# Design review: a nanobody against an ErfK/YbiS/YcfS/YnhG family protein

Target, an ErfK/YbiS/YcfS/YnhG family protein from Actinomycetes: MKASQTGYRLVVARKDHRLRVYDKQAVVLDEPTAVGTGDTPTPGGKFYLTELLQPRNPAGAYGPYAFGLSGFSTTLESFEGRAPVIGIHGTNQPNLLGQDVSHGCIRVSNDVITRLARLLPLGTPVEIVA

Starting nanobody: QVQLVESGGGLVQAGGSLRLSCAASGSTGSKVKSGWYRQAPGKQRELVAVIKSGGTPDYADSVEGRSTISSDNAKNTVYLQLSSLKPEDTAVYYCNAVYSHPPFSDFYSVYWGQGTQVTVSS

Computed backbone of the complex, before any changes:
């Protein structure tokens, strides 16, 4: 769903630990997330999807896919040994969904990130709220 | 940055054939694999065929024996030949491509095309 996508937008509610995809007014996906800790918070604001990445190890900490968000570089180098940056990715610890456990990135289940990777074109708006 | 453009879709009678093309432009890293996916109305996007660099294809059960994926590296183009088409093959067909990034990346970049409509009439 790339060239003709209109009306798709992502909303991440940090306190509720929910990620929702809207197609115009309809909620087409509503799934749990993990977000950043108080010390490494997931920033609020308006962003958009800038890149789609596939980790070499889909069973690893990032799961099978990762999206980069605007305002920060969301490369592997941005995840390792550096200040937290914003991405949305899978996880090998699905039991931590619903918690404030990351270094700023938004985690979803591996099934969810795979669905997002196949649904959302780059440029899709993302709003991160409290 | 890579752009993928699908072509070759259209309206075809059941039992007919189509050849879909996915031309890549731009450059990044080395290509690892390419794939064709499809999405029928009201369904999630599903894999149809994938070809790894080096030419090893794999097919979804629904198209096994009725499809061939191939690549022409000189033209940066990947093809999907569909034959014995059925009305249930009606969908938007998307190509994707996966690239490795040098140096030292633990991630691949994934690019999608915009899709080409295939409609199979009875």
């Amino acid at each position: 769903m790339k060239a003709s996508q209109t009306g798709y937008r992502l909303v991440v509610a940090r306190k509720d630990h929910r990620l929702r995809v809207y197609d115009k007014q309809a909620v087409v996906l509503d799934e749990p997330t993990a977000v950043g800790t108080g010390d490494t918070p997931t920033p609020g604001g308006k962003f958009y999807l800038t890149e789609l990445l596939q980790p070499r190890n889909p069973a690893g900490a990032y799961g099978p896919y990762a999206f980069g968000l605007s305002g920060f570089s969301t490369t592997l180098e941005s995840f390792e040994g550096r200040a937290p940056v914003i991405g949305i990715h899978g996880t090998n610890q699905p039991n931590l969904l619903g918690q404030d456990v990351s270094h700023g990135c938004i985690r979803v289940s591996n099934d969810v990130i795979t669905r997002l990777a196949r649904l959302l074109p780059l440029g899709t708006p993302v709003e991160i709220v409290a | 940055q890579v752009q993928l453009v699908e072509s070759g879709g259209g309206l075809v009678q059941a039992g007919g054939s189509l050849r879909l093309s996915c031309a890549a432009s731009g450059s990044t890293g080395s290509k690892v694999k390419s794939g064709w996916y499809r999405q029928a109305p009201g369904k999630q996007r599903e894999l149809v065929a994938v070809i790894k660099s080096g030419g090893t294809p794999d097919y979804a059960d629904s198209v096994e024996g009725r499809s061939t994926i191939s690549s022409d590296n000189a033209k940066n183009t990947v093809y999907l030949q569909l034959s014995s088409l059925k009305p249930e093959d009606t969908a938007v067909y998307y190509c994707n491509a996966v690239y490795s990034h040098p140096p030292f990346s633990d991630f691949y970049s994934v690019y999608w095309g915009q899709g080409t409509q295939v409609t199979v009439s009875s």

The site centres on a target strand running from E51 to P55. The binder's CDR3 lies alongside it, making backbone hydrogen bonds with target L52, Q54 and R56, while binder framework residues R45 and W112 meet a target helix at A117 and R118. Numbering is sequential along each chain and follows no antibody scheme.

All structures and outcomes here are model predictions, plausible but untested by experiment. Each mutant is built on, and compared with, the incumbent, the best design so far.

## 1. F107L

In CDR3, F107 rests against target L53, P55 and Y62. Predicted affinity following F107L turns out much lower. The model no longer places the binder with confidence, which suggests that this hydrophobic patch needs a broad aromatic ring. The starting design remains the incumbent.

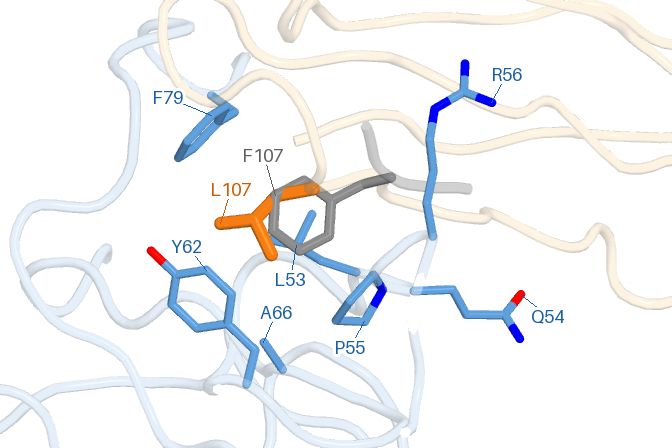
F107L beside target L53, P55 and Y62, with the old side chain gray, the new one orange and target residues blue. Each close-up shows one of several predicted models, with close polar atoms joined by dashes; the text goes by what most predictions agree on, which may be fewer bonds.

## 2. V98A+S109R

Both CDR3 residues only graze the target, V98 at Q54 and S109 at L52 and L53. The mutant's modelled engagement with the target intensifies greatly, and it becomes the incumbent.

R109 forms a salt bridge with target E51, while A98 stays marginal. Binder K33 also gains a hydrogen bond to target Q54, and binder Y37 meets target R118. The new charge pair is the likeliest explanation, although neither substitution is tested alone.

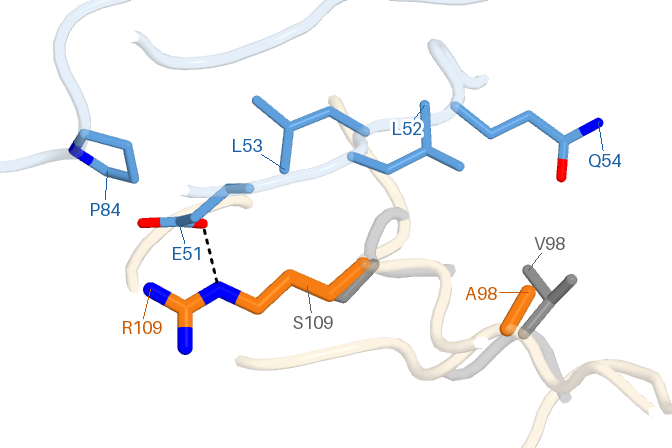
V98A+S109R with target E51, L52, L53 and Q54.

## 3. P103E

P103, in CDR3, has no lasting contact with the target. In this binder, P103E boosts predicted binding and is carried forward. E103 makes no stable contact either, but binder F107 now reaches target A83 and P84, and binder Y108 leans on target Q54. Removing proline's backbone constraint may let the loop settle more closely.

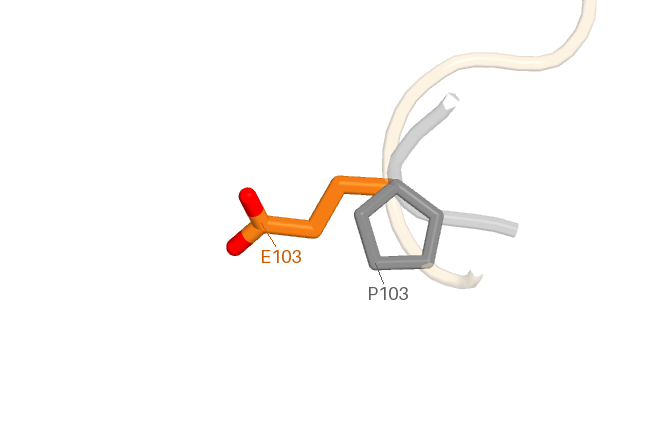
P103E, with no target residue near enough to draw.

## 4. F104L+Y108I

Binder F104 covers the target loop from G81 to P84. Binder Y108 pairs with the backbone of target Q54, lies against Q54 and R56, and hydrogen-bonds to R56. With F104L+Y108I, computed affinity holds about steady, and the incumbent stays.

L104 touches only target P84, and I108 keeps the Q54 contacts but loses R56. Both aromatic rings appear dispensable.

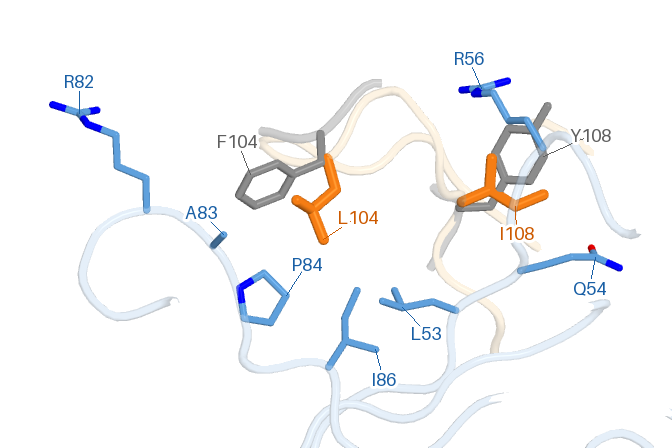
F104L+Y108I among target Q54, R56, R82, A83 and P84.

## 5. V32Y+K33S

In CDR1, V32 has no persistent target contact, and K33 hydrogen-bonds to target Q54. The predicted verdict on V32Y+K33S is an improved binder, which becomes the incumbent. Y32 only brushes target Q54, S33 loses the hydrogen bond, and binder F107 leaves target A83. These contacts do not explain the gain.

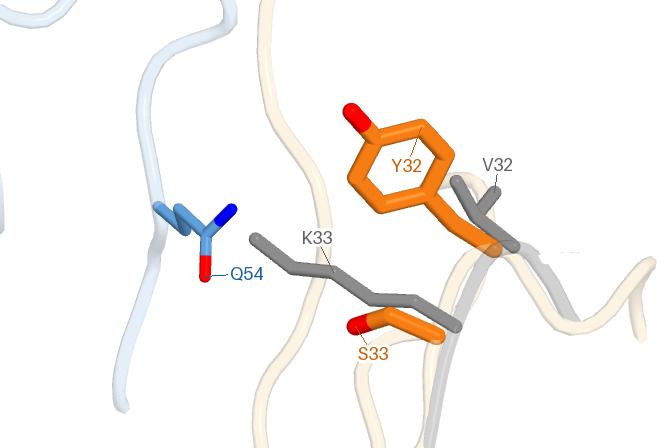
V32Y+K33S near target Q54.

## 6. F104M+Y108V

Binder F104 now sits against target A83 and P84, while binder Y108 engages target Q54 and R56. The bottom line on F104M+Y108V is that predicted binding is essentially unaffected, so the incumbent stands.

M104 contacts target L53 and P84, and V108 holds Q54 while releasing R56. At position 108, backbone pairing probably matters more than the side chain.

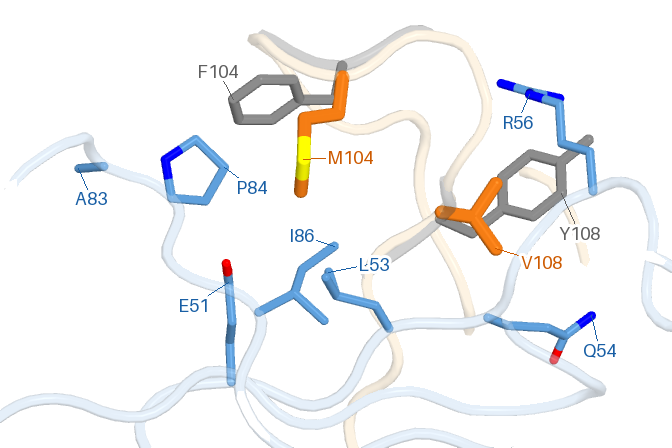
F104M+Y108V with target L53, Q54, R56, A83 and P84.

## 7. V110Y

In CDR3, V110 pairs with the backbone of target L52 and nestles against that residue. Modelled affinity after V110Y turns out far lower, and the mutant is dropped.

Y110 keeps those contacts and extends to target Q54 and Y65. However, binder Y37, Q44 and Y108 lose their packing against target R118, R115 and Q54, respectively. The bulky ring may lever the framework away from the helix, costing more than it gains locally.

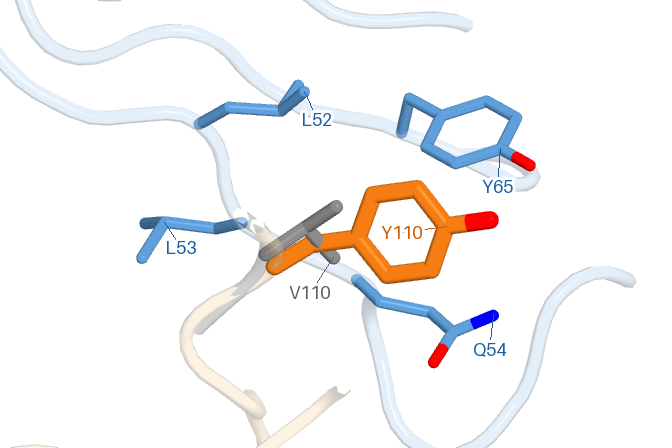
V110Y beside target L52, L53, Q54 and Y65.

## 8. Y108S+V110A

Binder Y108 lies along target Q54 and R56, and binder V110 against target L52. This mutant's engagement with the target is expected to fade sharply, so the incumbent stays.

Both backbone pairings survive, and A110 touches target L52 and Q54. S108 loses the tyrosine's side-chain contacts, and binder Q44 leaves target R115. Shrinking both residues probably leaves too little surface buried along the strand.

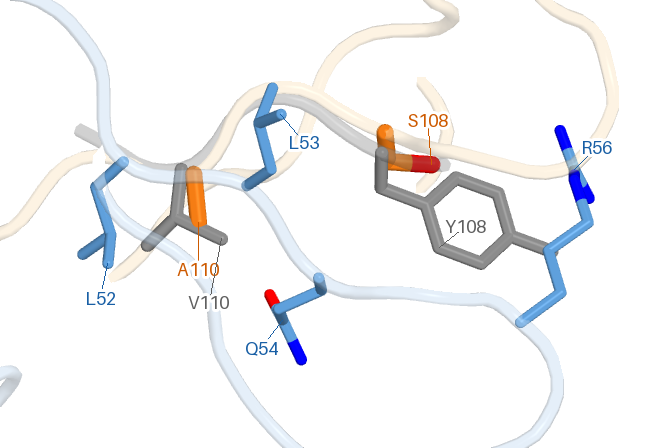
Y108S+V110A along target L52, Q54 and R56.

## 9. S105P+V110N

The backbone of S105, in CDR3, hydrogen-bonds to target R56, and binder V110 adjoins target L52. Here S105P+V110N greatly reduces predicted binding and is discarded.

Those contacts persist, and N110 adds a hydrogen bond to target Q54, but binder Q44 loses target R115. Placing a polar amide against leucine may be costly, though proline could also strain the loop.

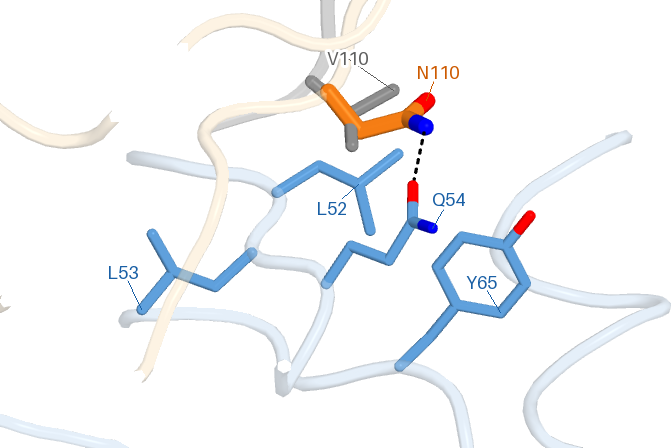
V110N with target L52, Q54 and Y65.

## 10. E103R+F104Y

Binder E103 has no regular target partner, and F104 touches target A83 and P84. When the binder is modified by E103R+F104Y, its predicted affinity holds roughly level, and neither substitution is kept.

R103 also lacks a partner, which may be why the charge reversal is tolerated. Y104 adds contact with target R82 and a hydrogen bond to the A83 backbone, without evident net benefit.

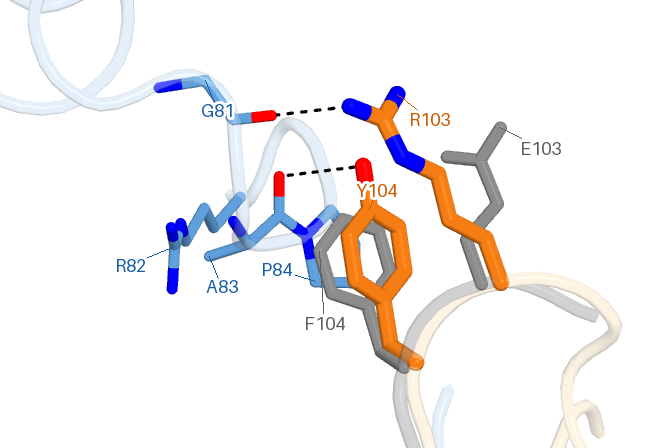
E103R+F104Y by target G81, R82, A83 and P84.

## 11. S105D+Y108L

Binder S105 and Y108 both hydrogen-bond to target R56, and Y108 also pairs with target Q54. The computed verdict is an equivalent binder, leaving the incumbent in place.

D105 keeps the backbone bond, and L108 still lies against target Q54 and R56. Binder S100 gains a hydrogen bond to target R56, perhaps offsetting the one lost with tyrosine.

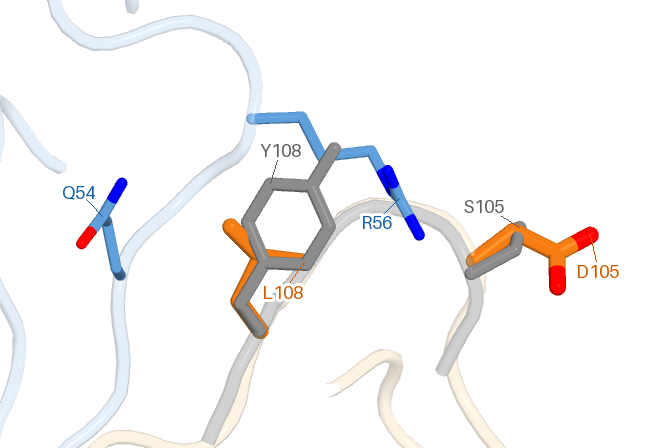
S105D+Y108L beside target Q54 and R56.

## 12. Y108H+V110P

Binder Y108 and V110 pair with the backbones of target Q54 and L52, respectively. The bottom line on Y108H+V110P is far poorer predicted binding, and the mutant is set aside.

No reliable bound arrangement emerges. Proline lacks the amide hydrogen used in strand pairing, making it the likelier cause, although histidine's share is not isolated.

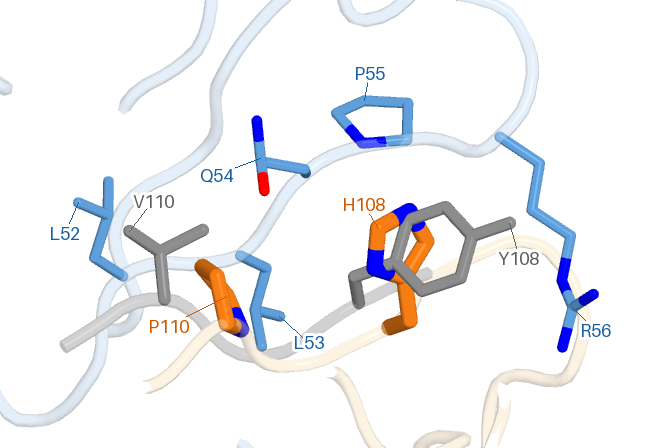
Y108H+V110P along target L52 through R56.

## 13. S105E

Binder S105 engages target R56 through its backbone. Predicted affinity following S105E turns out practically unchanged, and serine stays. E105 makes only glancing contact with target R56, so a nearby opposite charge does not ensure a salt bridge.

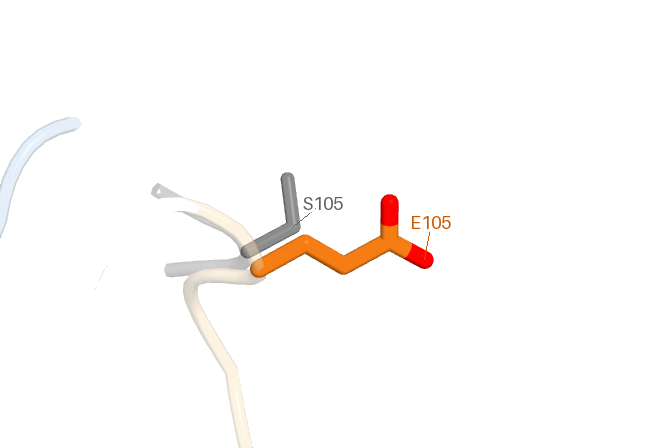
S105E, with no target residue within drawing distance.

## 14. F104W+V110F

Binder F104 meets target A83 and P84, and binder V110 meets target L52. The mutant's modelled engagement fades, and it is not kept.

W104 shifts to target L53 and V85, while F110 reaches target Q54 and Y65. Binder Q44, F107 and Y108 lose packing against target R115, I86 and Q54, respectively. The resemblance to V110Y suggests excess bulk at 110, though tryptophan may also affect the result.

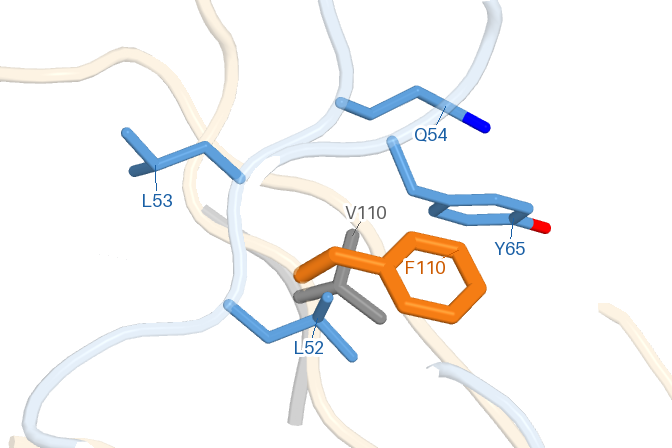
V110F against target L52, Q54 and Y65.

## 15. F107W+Y108N

Binder F107 sits among target L53, P55, Y62 and I86, while binder Y108 spans target Q54 and R56. In this binder, F107W+Y108N does not appreciably alter predicted binding, so the incumbent stays.

W107 keeps the patch and spreads to target Q54, A66, A83 and P84. N108 hydrogen-bonds to target Q54 and R56 but loses tyrosine's packing. The patch seems to accept a larger aromatic ring.

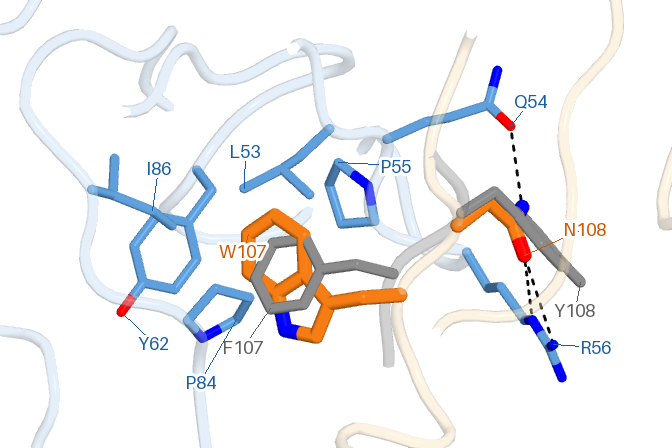
F107W+Y108N among target L53, Q54, P55, R56, Y62 and I86.

## 16. G54D+F104Y

The binder's G54, in CDR2, has no sustained target contact, and its F104 rests on target A83 and P84. With G54D+F104Y, expected affinity holds about steady, and the mutant is not adopted. Binder D54 finds no stable partner and Y104 adds target R82, suggesting that both positions have some latitude.

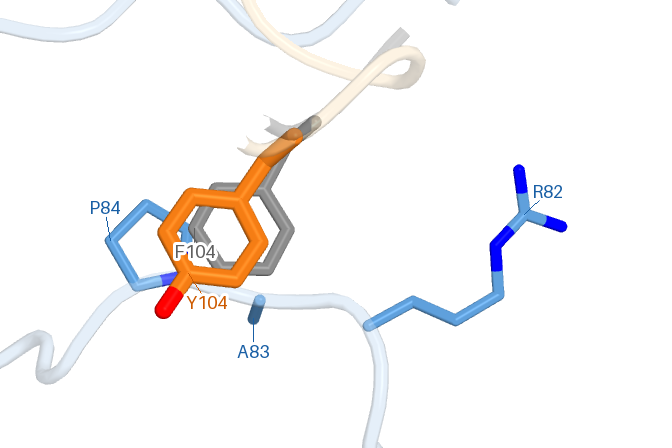
F104Y beside target R82, A83 and P84.

## The final design and what the target wants

The best design is mutant 5, carrying V32Y+K33S+V98A+P103E+S109R. It is predicted to bind far better than the starting nanobody, with a confidently modelled interface.

Final sequence: QVQLVESGGGLVQAGGSLRLSCAASGSTGSKYSSGWYRQAPGKQRELVAVIKSGGTPDYADSVEGRSTISSDNAKNTVYLQLSSLKPEDTAVYYCNAAYSHPEFSDFYRVYWGQGTQVTVSS

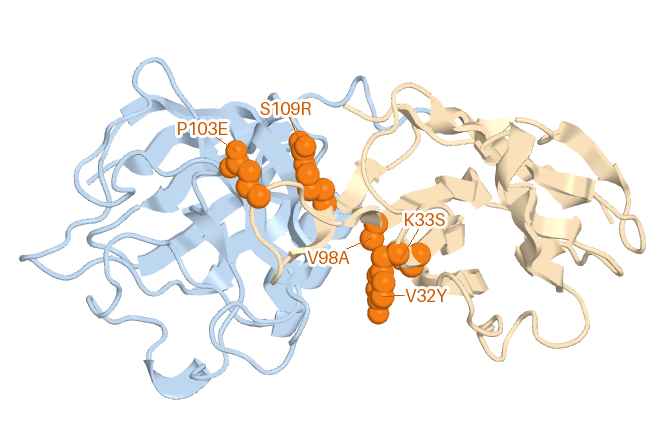
The final complex, with the target pale blue, the binder pale orange and side chains that differ from the start as orange spheres.

The predictions favor a CDR3 whose backbone at 106, 108 and 110 pairs with target R56, Q54 and L52, while framework Y37, Q44, R45 and W112 hold the target helix around R115 and R118. They favor an aromatic ring at binder position 107, arginine at 109 opposite target E51, and compact, hydrophobic valine at 110. Replacing binder P103 with glutamate also helps in the model, as does V32Y+K33S, apparently indirectly.

Binder position 104 accepts various sizeable hydrophobic side chains, 105 accepts acidic ones, and 108 tolerates several replacements that preserve backbone pairing. The predictions argue against leucine at 107 and tyrosine at 110. Phenylalanine, alanine, asparagine and proline at 110 also look best avoided, although each is tested only alongside another substitution.